# Substitutions at the interface of a minibinder and a bacterial toxin

The starting design is a 75-residue minibinder that lies against a bacterial toxin, pairing a short strand with a target strand and resting its first helix on the target's helices. All structures and binding effects described here are computed rather than measured.

Target sequence: MNAYDLIPEAEADLRSILRYTIEQWGVEQAQRYADLLEAGFHKIATKKAASRTFSEVYPQIRVTKCEHHYIFYLPQQPTFSRPLILAVLHERMDLVSRLKSRLE

Starting design: NRIVSRNNPKSFWGRILVAAVAEYPGSGALAHPSRSTAEEALRIAEENARSDDPETRRLARQAIEKLRRYLESLQ

Computed backbone of the complex, before any changes:
């Protein structure tokens, strides 16, 4: 299993996603969604995710879609060996605004 | 804000799930979960009460107490 890191706000994103899923569809569905998100993170950690640059303003930030969420991350660099997850945002959110406020 | 490391997927997701279920029974759309949902949440909490992460154990014990009381109230 390849490792990855998260900023605290990205971990909070995961808690919010799973809480909402439990509230709407129950614990079993939340476990299934956690498995799907982990598979997405695994693709990031093994450099297999289909991703794009988020913005020319932040050329180092990659974006990949996993189910109904976009995952924003910094890929592995010479200065740190694990990808860093910055955000997991629902596809219907204002992605630009949410990510900019998190980075400032 | 410190970096959160995911080194072990089982313990990491266990902590995330326990944190999510520790609010049951609580506020929100499902303030009163069904017996089946509460029993599933209790199983998750009981499994994570044996976690090697102290915060996960604390959240798990809190959730267990609340869920058992809730389940007893449903009879």
């Amino acid at each position: 299993m390849n490792a990855y890191d998260l900023i605290p706000e990205a971990e909070a994103d995961l808690r919010s996603i799973l809480r909402y899923t439990i509230e709407q569809w129950g614990v079993e569905q939340a476990q299934r969604y956690a498995d799907l998100l982990e598979a997405g993170f695994h693709k990031i950690a093994t450099k297999k995710a289909a991703s794009r640059t988020f913005s020319e303003v932040y050329p180092q930030i990659r974006v990949t879609k996993c189910e109904h969420h976009y995952i924003f991350y910094l890929p592995q660099q010479p200065t740190f060996s694990r990808p860093l997850i910055l955000a997991v945002l629902h596809e219907r959110m204002d992605l630009v605004s949410r990510l900019k406020s998190r980075l400032e | 804000n410190r970096i959160v490391s995911r080194n072990n997927p089982k313990s990491f997701w266990g902590r995330i799930l326990v944190a999510a279920v520790a609010e049951y029974p609580g506020s929100g759309a499902l303030a009163h979960p069904s017996r089946s949902t509460a029993e599933e949440a209790l199983r998750i909490a009981e499994e994570n009460a044996r976690s090697d992460d102290p915060e996960t154990r604390r959240l798990a014990r809190q959730a267990i107490e609340k869920l058992r009381r809730y389940l007893e109230s449903l009879q």

In the binder's strand, Val4 and Arg6 form backbone hydrogen bonds with target Leu6 and Tyr4. From its first helix, Phe12, Trp13, Ile16, Leu17 and Ala20 cover a hydrophobic surface around target Leu14 and Leu18, flanked by salt bridges to target Glu11 and Arg19. The following loop and second helix reach target Ile22, Glu23 and Val27. Each round modifies the template, meaning the best design so far, and is compared with it.

## Round 1: V21I + T37S

Binder Val21, in the first helix, grazes target Ile22, while Thr37, in the second, just reaches target Val27. The variant ranks higher and becomes the template. Ile21 remains marginal, Ser37 rests against target Glu28, and binder Glu40 leaves target Val27. The second helix may settle differently, but neither substitution can be credited alone.

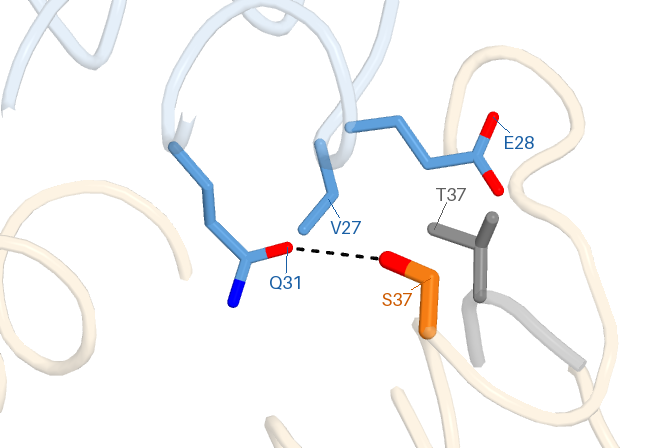
T37S near target Val27, Glu28 and Gln31 (blue), with the old side chain (gray) overlaid on the pose of the new one (orange). Throughout, dashed lines are the polar contacts of just the one model drawn; some don't hold up in repeat predictions, and the text doesn't count them.

## Round 2: S5W + I16W

In the binder's strand, Ser5 hydrogen-bonds to target Asp5; in its first helix, Ile16 sits among target Glu11, Leu14, Arg15 and Leu18. With tryptophan at both positions, the design ranks far lower and cannot be placed reliably on the target. Crowding at the enclosed position 16 is plausible, although the strand substitution may contribute.

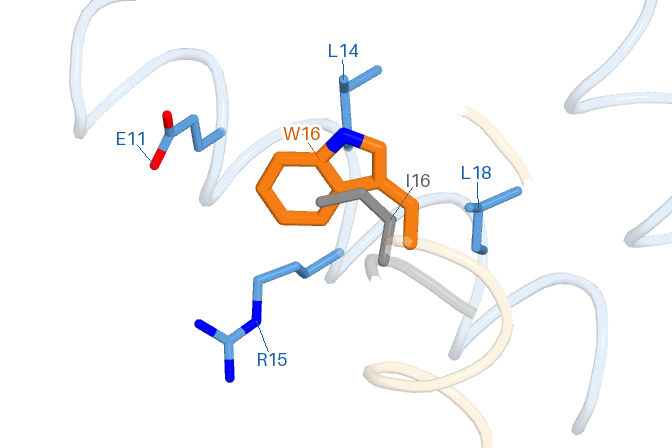
I16W among target Glu11, Leu14, Arg15 and Leu18.

## Round 3: I3L + A20D

Binder Ile3, just before the strand, touches target Asp5 and Leu84, and the helical Ala20 faces target Leu18 and Arg19. This pair is predicted to bind much more weakly, and no dependable pose emerges. Burying a carboxylate against leucine seems costlier than exchanging two similar hydrophobic residues, though the effects are not separated.

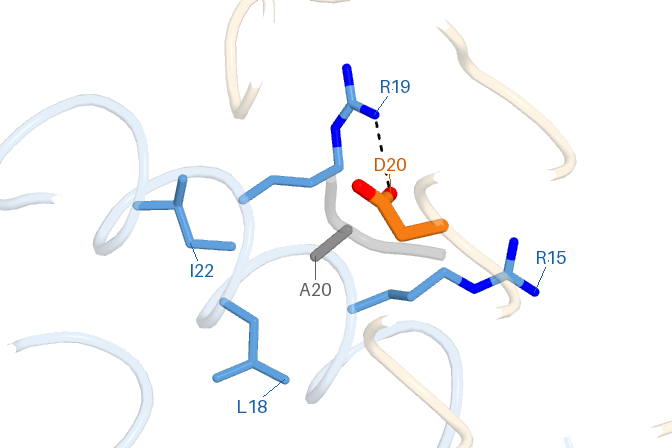
A20D beside target Arg15, Leu18, Arg19 and Ile22.

## Round 4: L17F + A31L

In the template, binder Leu17 contacts target Gln31, and the loop residue Ala31 skims target Ile22, Trp25 and Gly26. The ranking is essentially unchanged, so the template stays. Phe17 spreads across target Leu18, Ile22, Ala30, Gln31 and Ala34, and Leu31 meets target Glu23. Binder Tyr24 loses its packing against target Ile22, which may offset these additions.

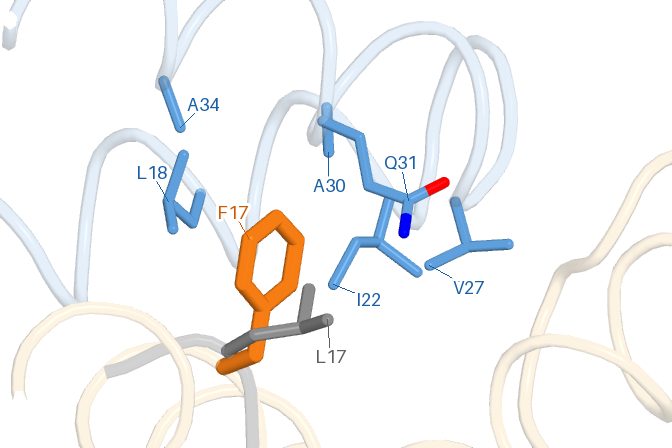
L17F with target Leu18, Ile22, Val27, Ala30, Gln31 and Ala34.

## Round 5: L17N

Binder Leu17, lying against target Gln31, is exchanged for a small polar amide. The design is predicted to bind far worse. No reliable pose is available to explain this, but asparagine is a poor helix former and may unsettle the main binding helix.

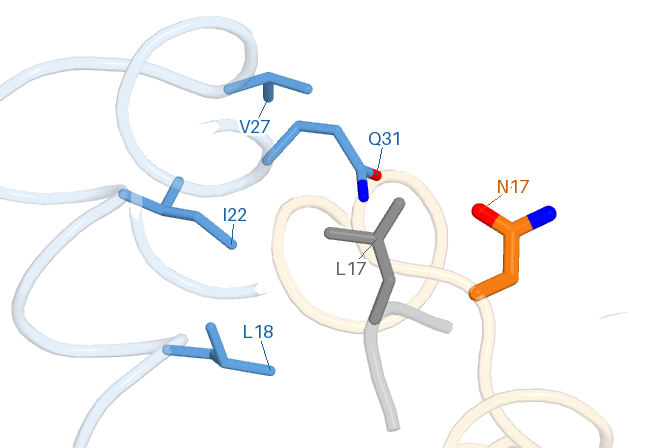
L17N near target Leu18, Ile22, Val27 and Gln31.

## Round 6: P33T

Pro33, in the loop before the binder's second helix, makes only glancing contact with target Val27 and Glu28. Threonine ranks far higher and is carried forward. It packs against target Val27 and hydrogen-bonds to that residue's backbone. Binder Leu17 also reaches target Val27, while binder Tyr24 trades target Ile22 for Arg19, among other shifts. Proline has no hydrogen-bond donor, so the gain probably reflects a new anchor for the loop.

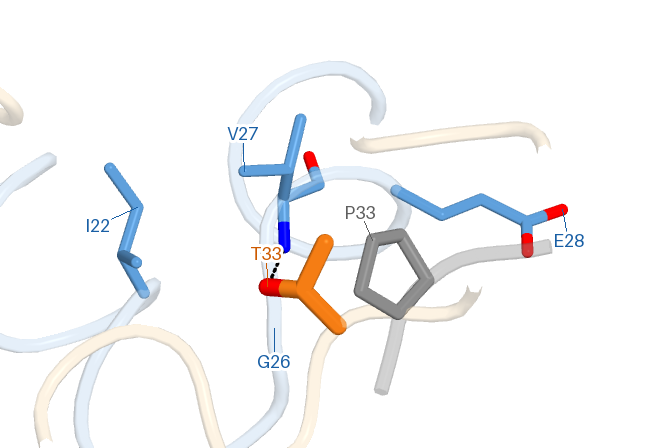
P33T beside target Ile22, Gly26, Val27 and Glu28.

## Round 7: R6V + Y24L

Binder Arg6 pairs with target Tyr4, bonds to the backbone of target Asn2 and forms a salt bridge with target Glu38. In the binder's loop, Tyr24 touches target Arg19 and hydrogen-bonds to target Glu23. The variant is predicted to bind more tightly, and both substitutions enter the template.

Val6 gives up the Asn2 bond and the salt bridge, but keeps the pairing and gains a bond from its backbone to target Arg82. Leu24 lies against target Arg19, Ile22 and Glu23. Valine's preference for strands and leucine's nonpolar packing could each contribute.

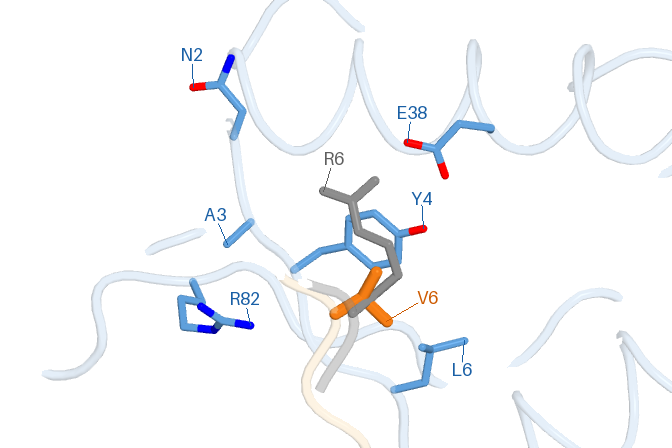
R6V with target Asn2, Tyr4, Leu6, Glu38 and Arg82.

## Round 8: V6W + I21W

Binder Val6 engages target Tyr4 and Arg82, whereas Ile21 only brushes target Ile22 and Val27. The double tryptophan variant ranks far lower. Trp21 now rests on both of its neighbours, but Trp6 pairs with target Asn2 in place of Tyr4, and binder Asn7 loses its bond to target Arg82. Disturbed strand pairing is a likely cost, although harm from Trp21 cannot be excluded.

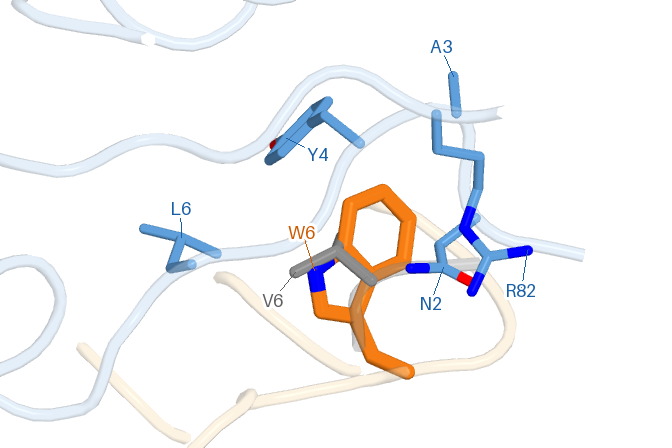
V6W near target Asn2, Ala3, Tyr4, Leu6 and Arg82.

## Round 9: N7S

Asn7, just after the binder's strand, hydrogen-bonds to target Arg82. Serine leaves predicted binding about the same and is not retained. It scarcely reaches target Met1 and Ala3, and target Arg82 now bonds to binder Ser5 instead of positions 6 and 7. This change of partners may compensate for the shorter side chain.

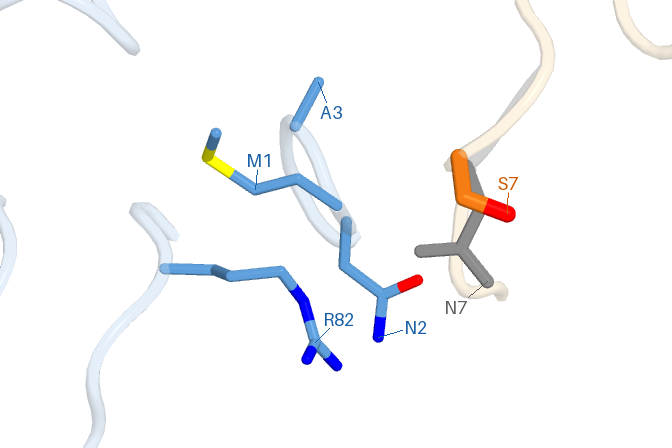
N7S beside target Met1, Asn2, Ala3 and Arg82.

## Round 10: V6P + E40R

The backbone of binder Val6 bonds to target Tyr4 and Arg82, while Glu40, in the second helix, grazes target Gln31. The variant ranks about level with the template, which is kept. Pro6 loses both bonds but packs against target Tyr4 and Leu6, and Arg40 finds no lasting partner. Compact nonpolar packing may make up for the missing bonds, though the contacts do not settle this.

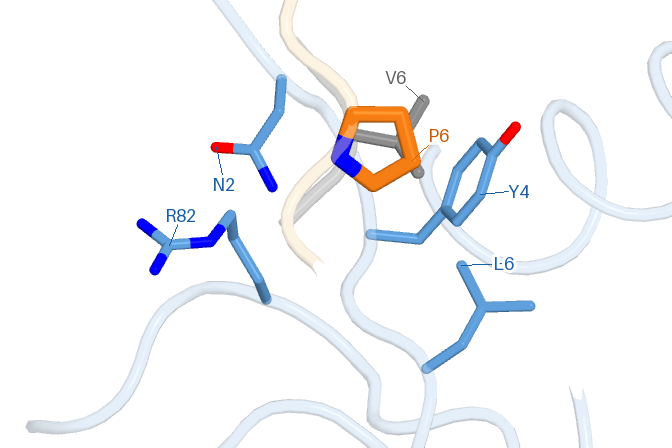
V6P with target Asn2, Tyr4, Leu6 and Arg82.

## Round 11: A19K

Ala19, on the binder's first helix, touches target Arg15. Lysine makes no appreciable difference to the ranking and is not adopted. It keeps that contact and forms a salt bridge with target Glu11, but binder Arg15 loses its own bridge to the same glutamate. One ion pair apparently replaces another.

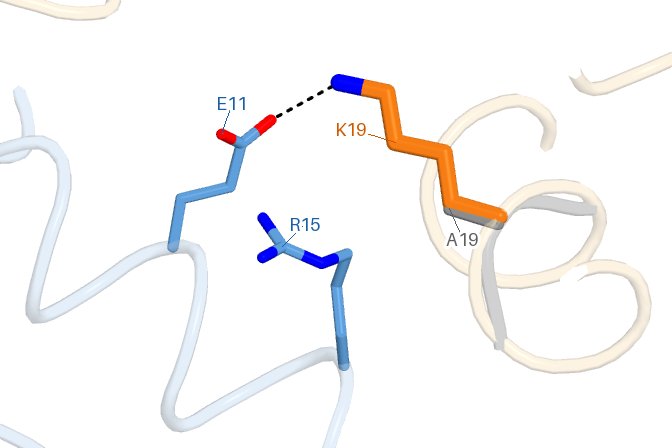
A19K near target Glu11 and Arg15.

## Round 12: V4I

In the strand, binder Val4 pairs with target Leu6 and also touches target Glu11. The isoleucine variant is predicted to bind about equally well, so valine stays. Ile4 preserves these interactions and extends to target Pro8, an addition that is probably too peripheral to matter.

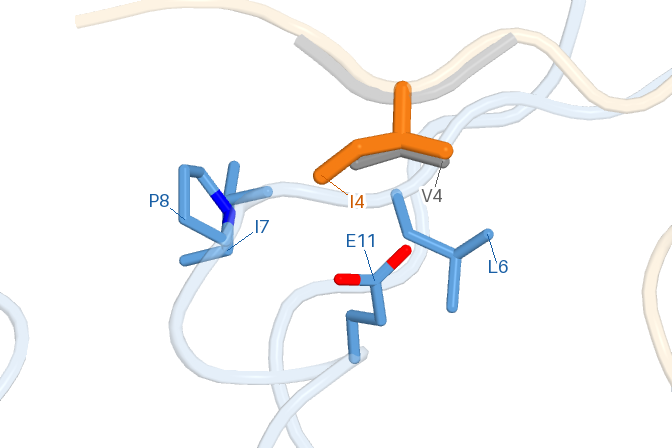
V4I beside target Leu6, Ile7, Pro8 and Glu11.

## Round 13: V6S + P25V

Binder Val6 lies against target Tyr4 and bonds to target Arg82, and the loop residue Pro25 skims target Glu23. Together the substitutions rank far lower. Ser6 keeps the pairing and adds a hydrogen bond to target Tyr4, but loses Arg82. Val25 has no stable contact, and binder His32 leaves target Gln24 and Trp25. Either a less favorable strand residue or a loop loosened by losing proline could be responsible.

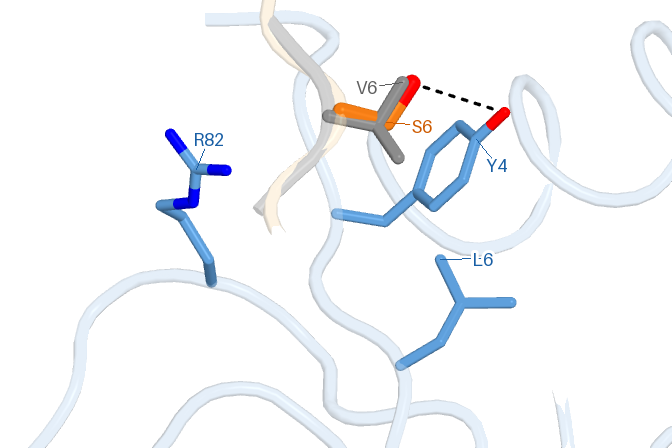
V6S with target Tyr4, Leu6 and Arg82.

## Round 14: R15I + L17E

On the first helix, binder Arg15 forms a salt bridge with target Glu11, and Leu17 contacts target Leu18, Val27 and Gln31. Predicted binding hardly changes, and the template stands. Ile15 makes no persistent contact, while Glu17 packs against target Gln31 and hydrogen-bonds to it. That bond, together with glutamate's greater helix propensity, may explain why it is tolerated here when asparagine in an earlier template is not.

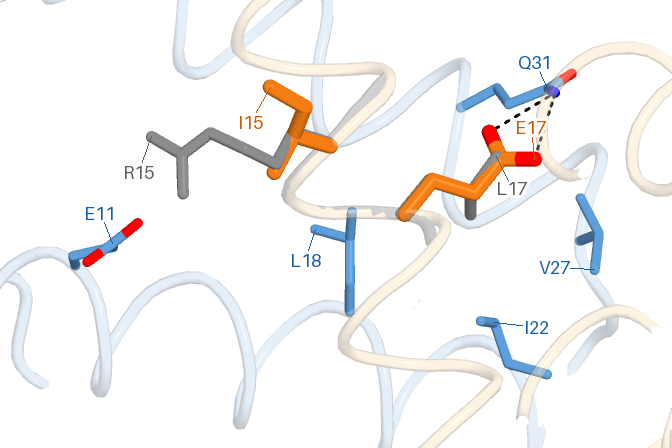
R15I + L17E near target Glu11, Leu18, Ile22, Val27 and Gln31.

## Round 15: L17F + L24K

Binder Leu17 touches target Leu18, Val27 and Gln31, and Leu24 covers target Arg19, Ile22 and Glu23. This combination is predicted to bind more weakly. Phe17 keeps its partners and adds target Ala30, but Lys24 retains only target Arg19. Lysine is the likelier cause, since it sheds packing and places a positive charge near an arginine.

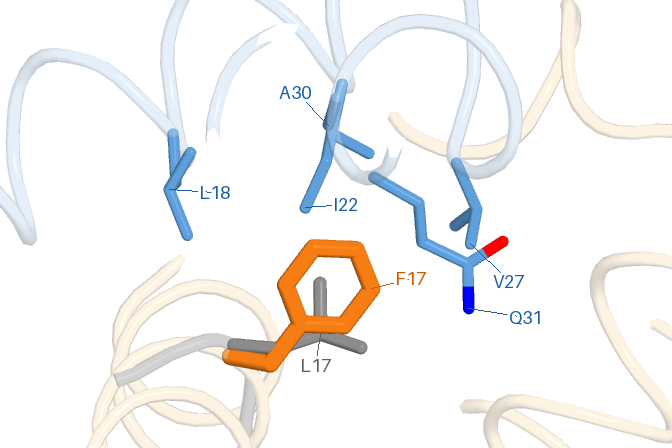
L17F among target Leu18, Ile22, Val27, Ala30 and Gln31.

## Round 16: E40H

Glu40, on the binder's second helix, is only just in reach of target Gln31. With histidine the design ranks much as before, and the template is unchanged. His40 makes the same faint contact, suggesting that this position contributes little directly.

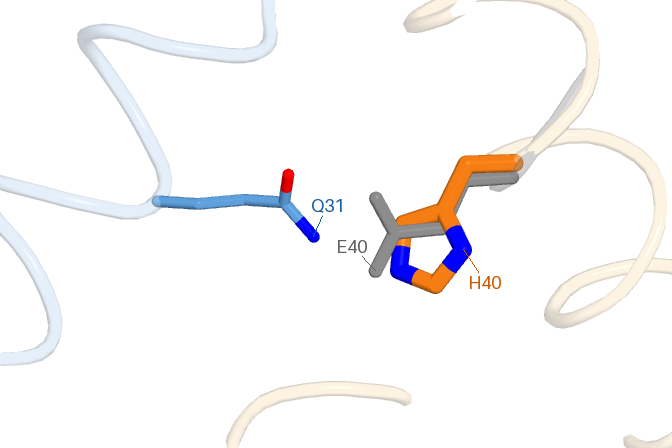
E40H beside target Gln31.

## Round 17: P25L + E40S

Binder Pro25 and Glu40 lie at the margins of the interface, near target Glu23 and Gln31 respectively. Replacing both lowers the ranking. Leu25 has no settled partner, Ser40 grazes target Val27 and Glu28, and several contacts rearrange, with binder His32 again leaving target Gln24. Because position 40 tolerates histidine and both variants lacking Pro25 rank lower, the proline may help to shape the loop.

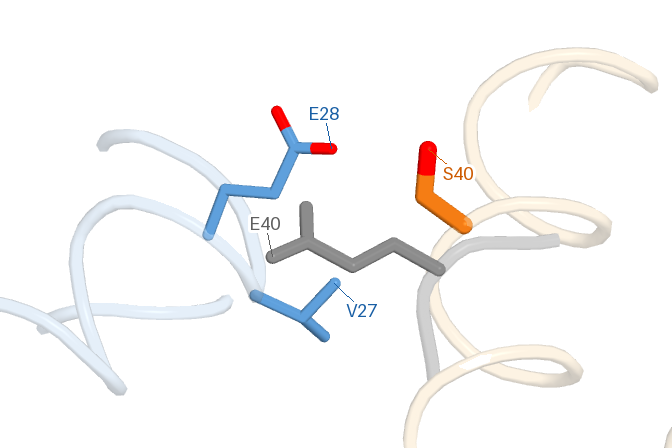
E40S near target Val27 and Glu28, with the old binder overlaid on the new pose.

## Round 18: I3V + H32R

Binder Ile3 contacts target Asp5 and Leu84, and His32, in the long loop, rests on target Gln24 and Trp25. The result is a comparable ranking, and neither substitution is kept. Both new residues preserve the packing, and Arg32 adds a hydrogen bond to the backbone of target Gln24. Competition from water may leave that bond with little net value.

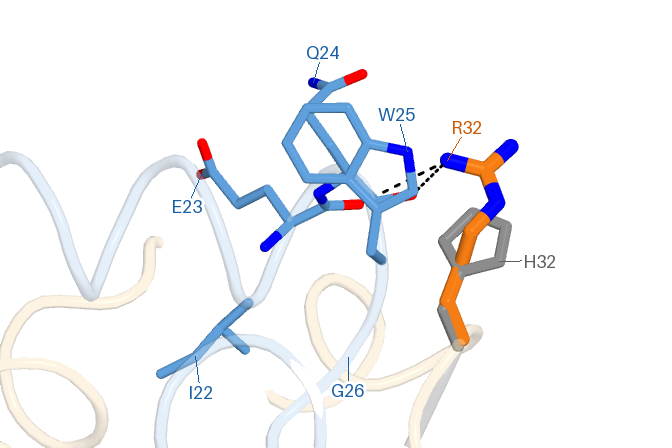
H32R with target Ile22, Glu23, Gln24, Trp25 and Gly26.

## Round 19: L17F

Phenylalanine alone replaces binder Leu17, which touches target Leu18, Val27 and Gln31. The variant is predicted to bind about as tightly as the template, so leucine remains. The ring gains target Ile22, Ala30 and Ala34 but loses Val27, apparently an even exchange. This supports L24K as the source of the decline in round 15.

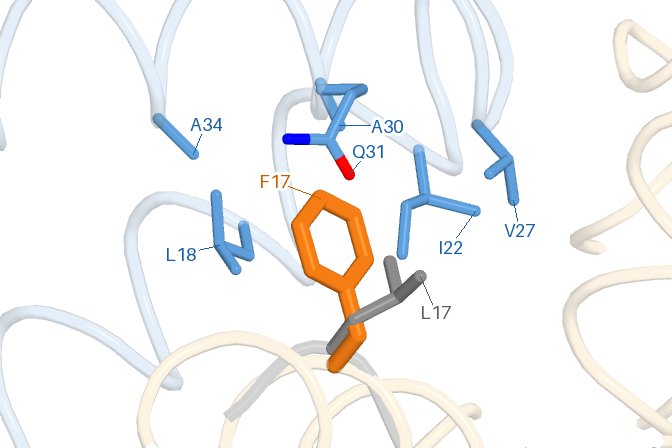
L17F beside target Leu18, Ile22, Val27, Ala30, Gln31 and Ala34.

## The design with R6V + V21I + Y24L + P33T + T37S

The best design overall is the template established in round 7. It ranks far higher than the start, and its interface is predicted with confidence.

Final design: NRIVSVNNPKSFWGRILVAAIAELPGSGALAHTSRSSAEEALRIAEENARSDDPETRRLARQAIEKLRRYLESLQ

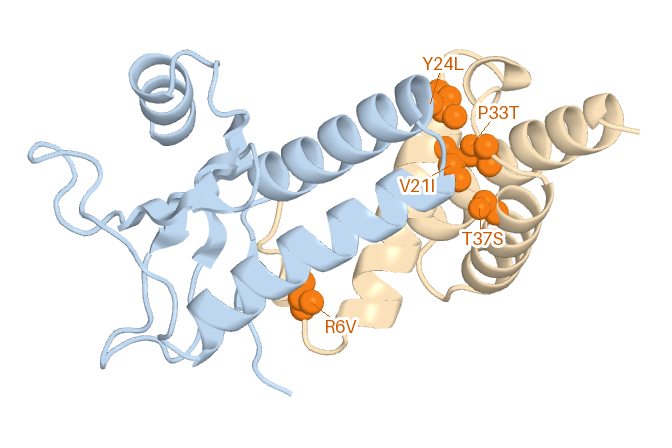
The whole final complex, with the target pale blue, the binder pale orange and the side chains that differ from the start as orange spheres.

## What the target asks of a binder

The predictions favor a binder that covers target Leu14 and Leu18 with a hydrophobic helix face and is secured on either side. Binder Phe12 and Trp13 supply aromatic packing, although neither is varied, alongside an aliphatic Ile16 and a small Ala20. On one side, the binder's strand pairs with target Tyr4 and Leu6, and compact nonpolar residues suit binder positions 4 and 6. On the other, binder Thr33 bonds to the backbone of target Val27 and is the only substitution that raises the ranking when tested alone. The favored loop also carries Leu24 and retains Pro25.

The predictions argue against asparagine at binder position 17, which otherwise accepts leucine, phenylalanine and, alongside R15I, glutamate. They also disfavor lysine at 24. Paired substitutions suggest, less securely, avoiding tryptophan at 6 or 16, serine at 6 and aspartate at 20. Extra contacts from binder positions 4, 19 and 32 bring no clear predicted gain, so the priorities are a closely fitting helix, a well-seated strand and an anchored loop.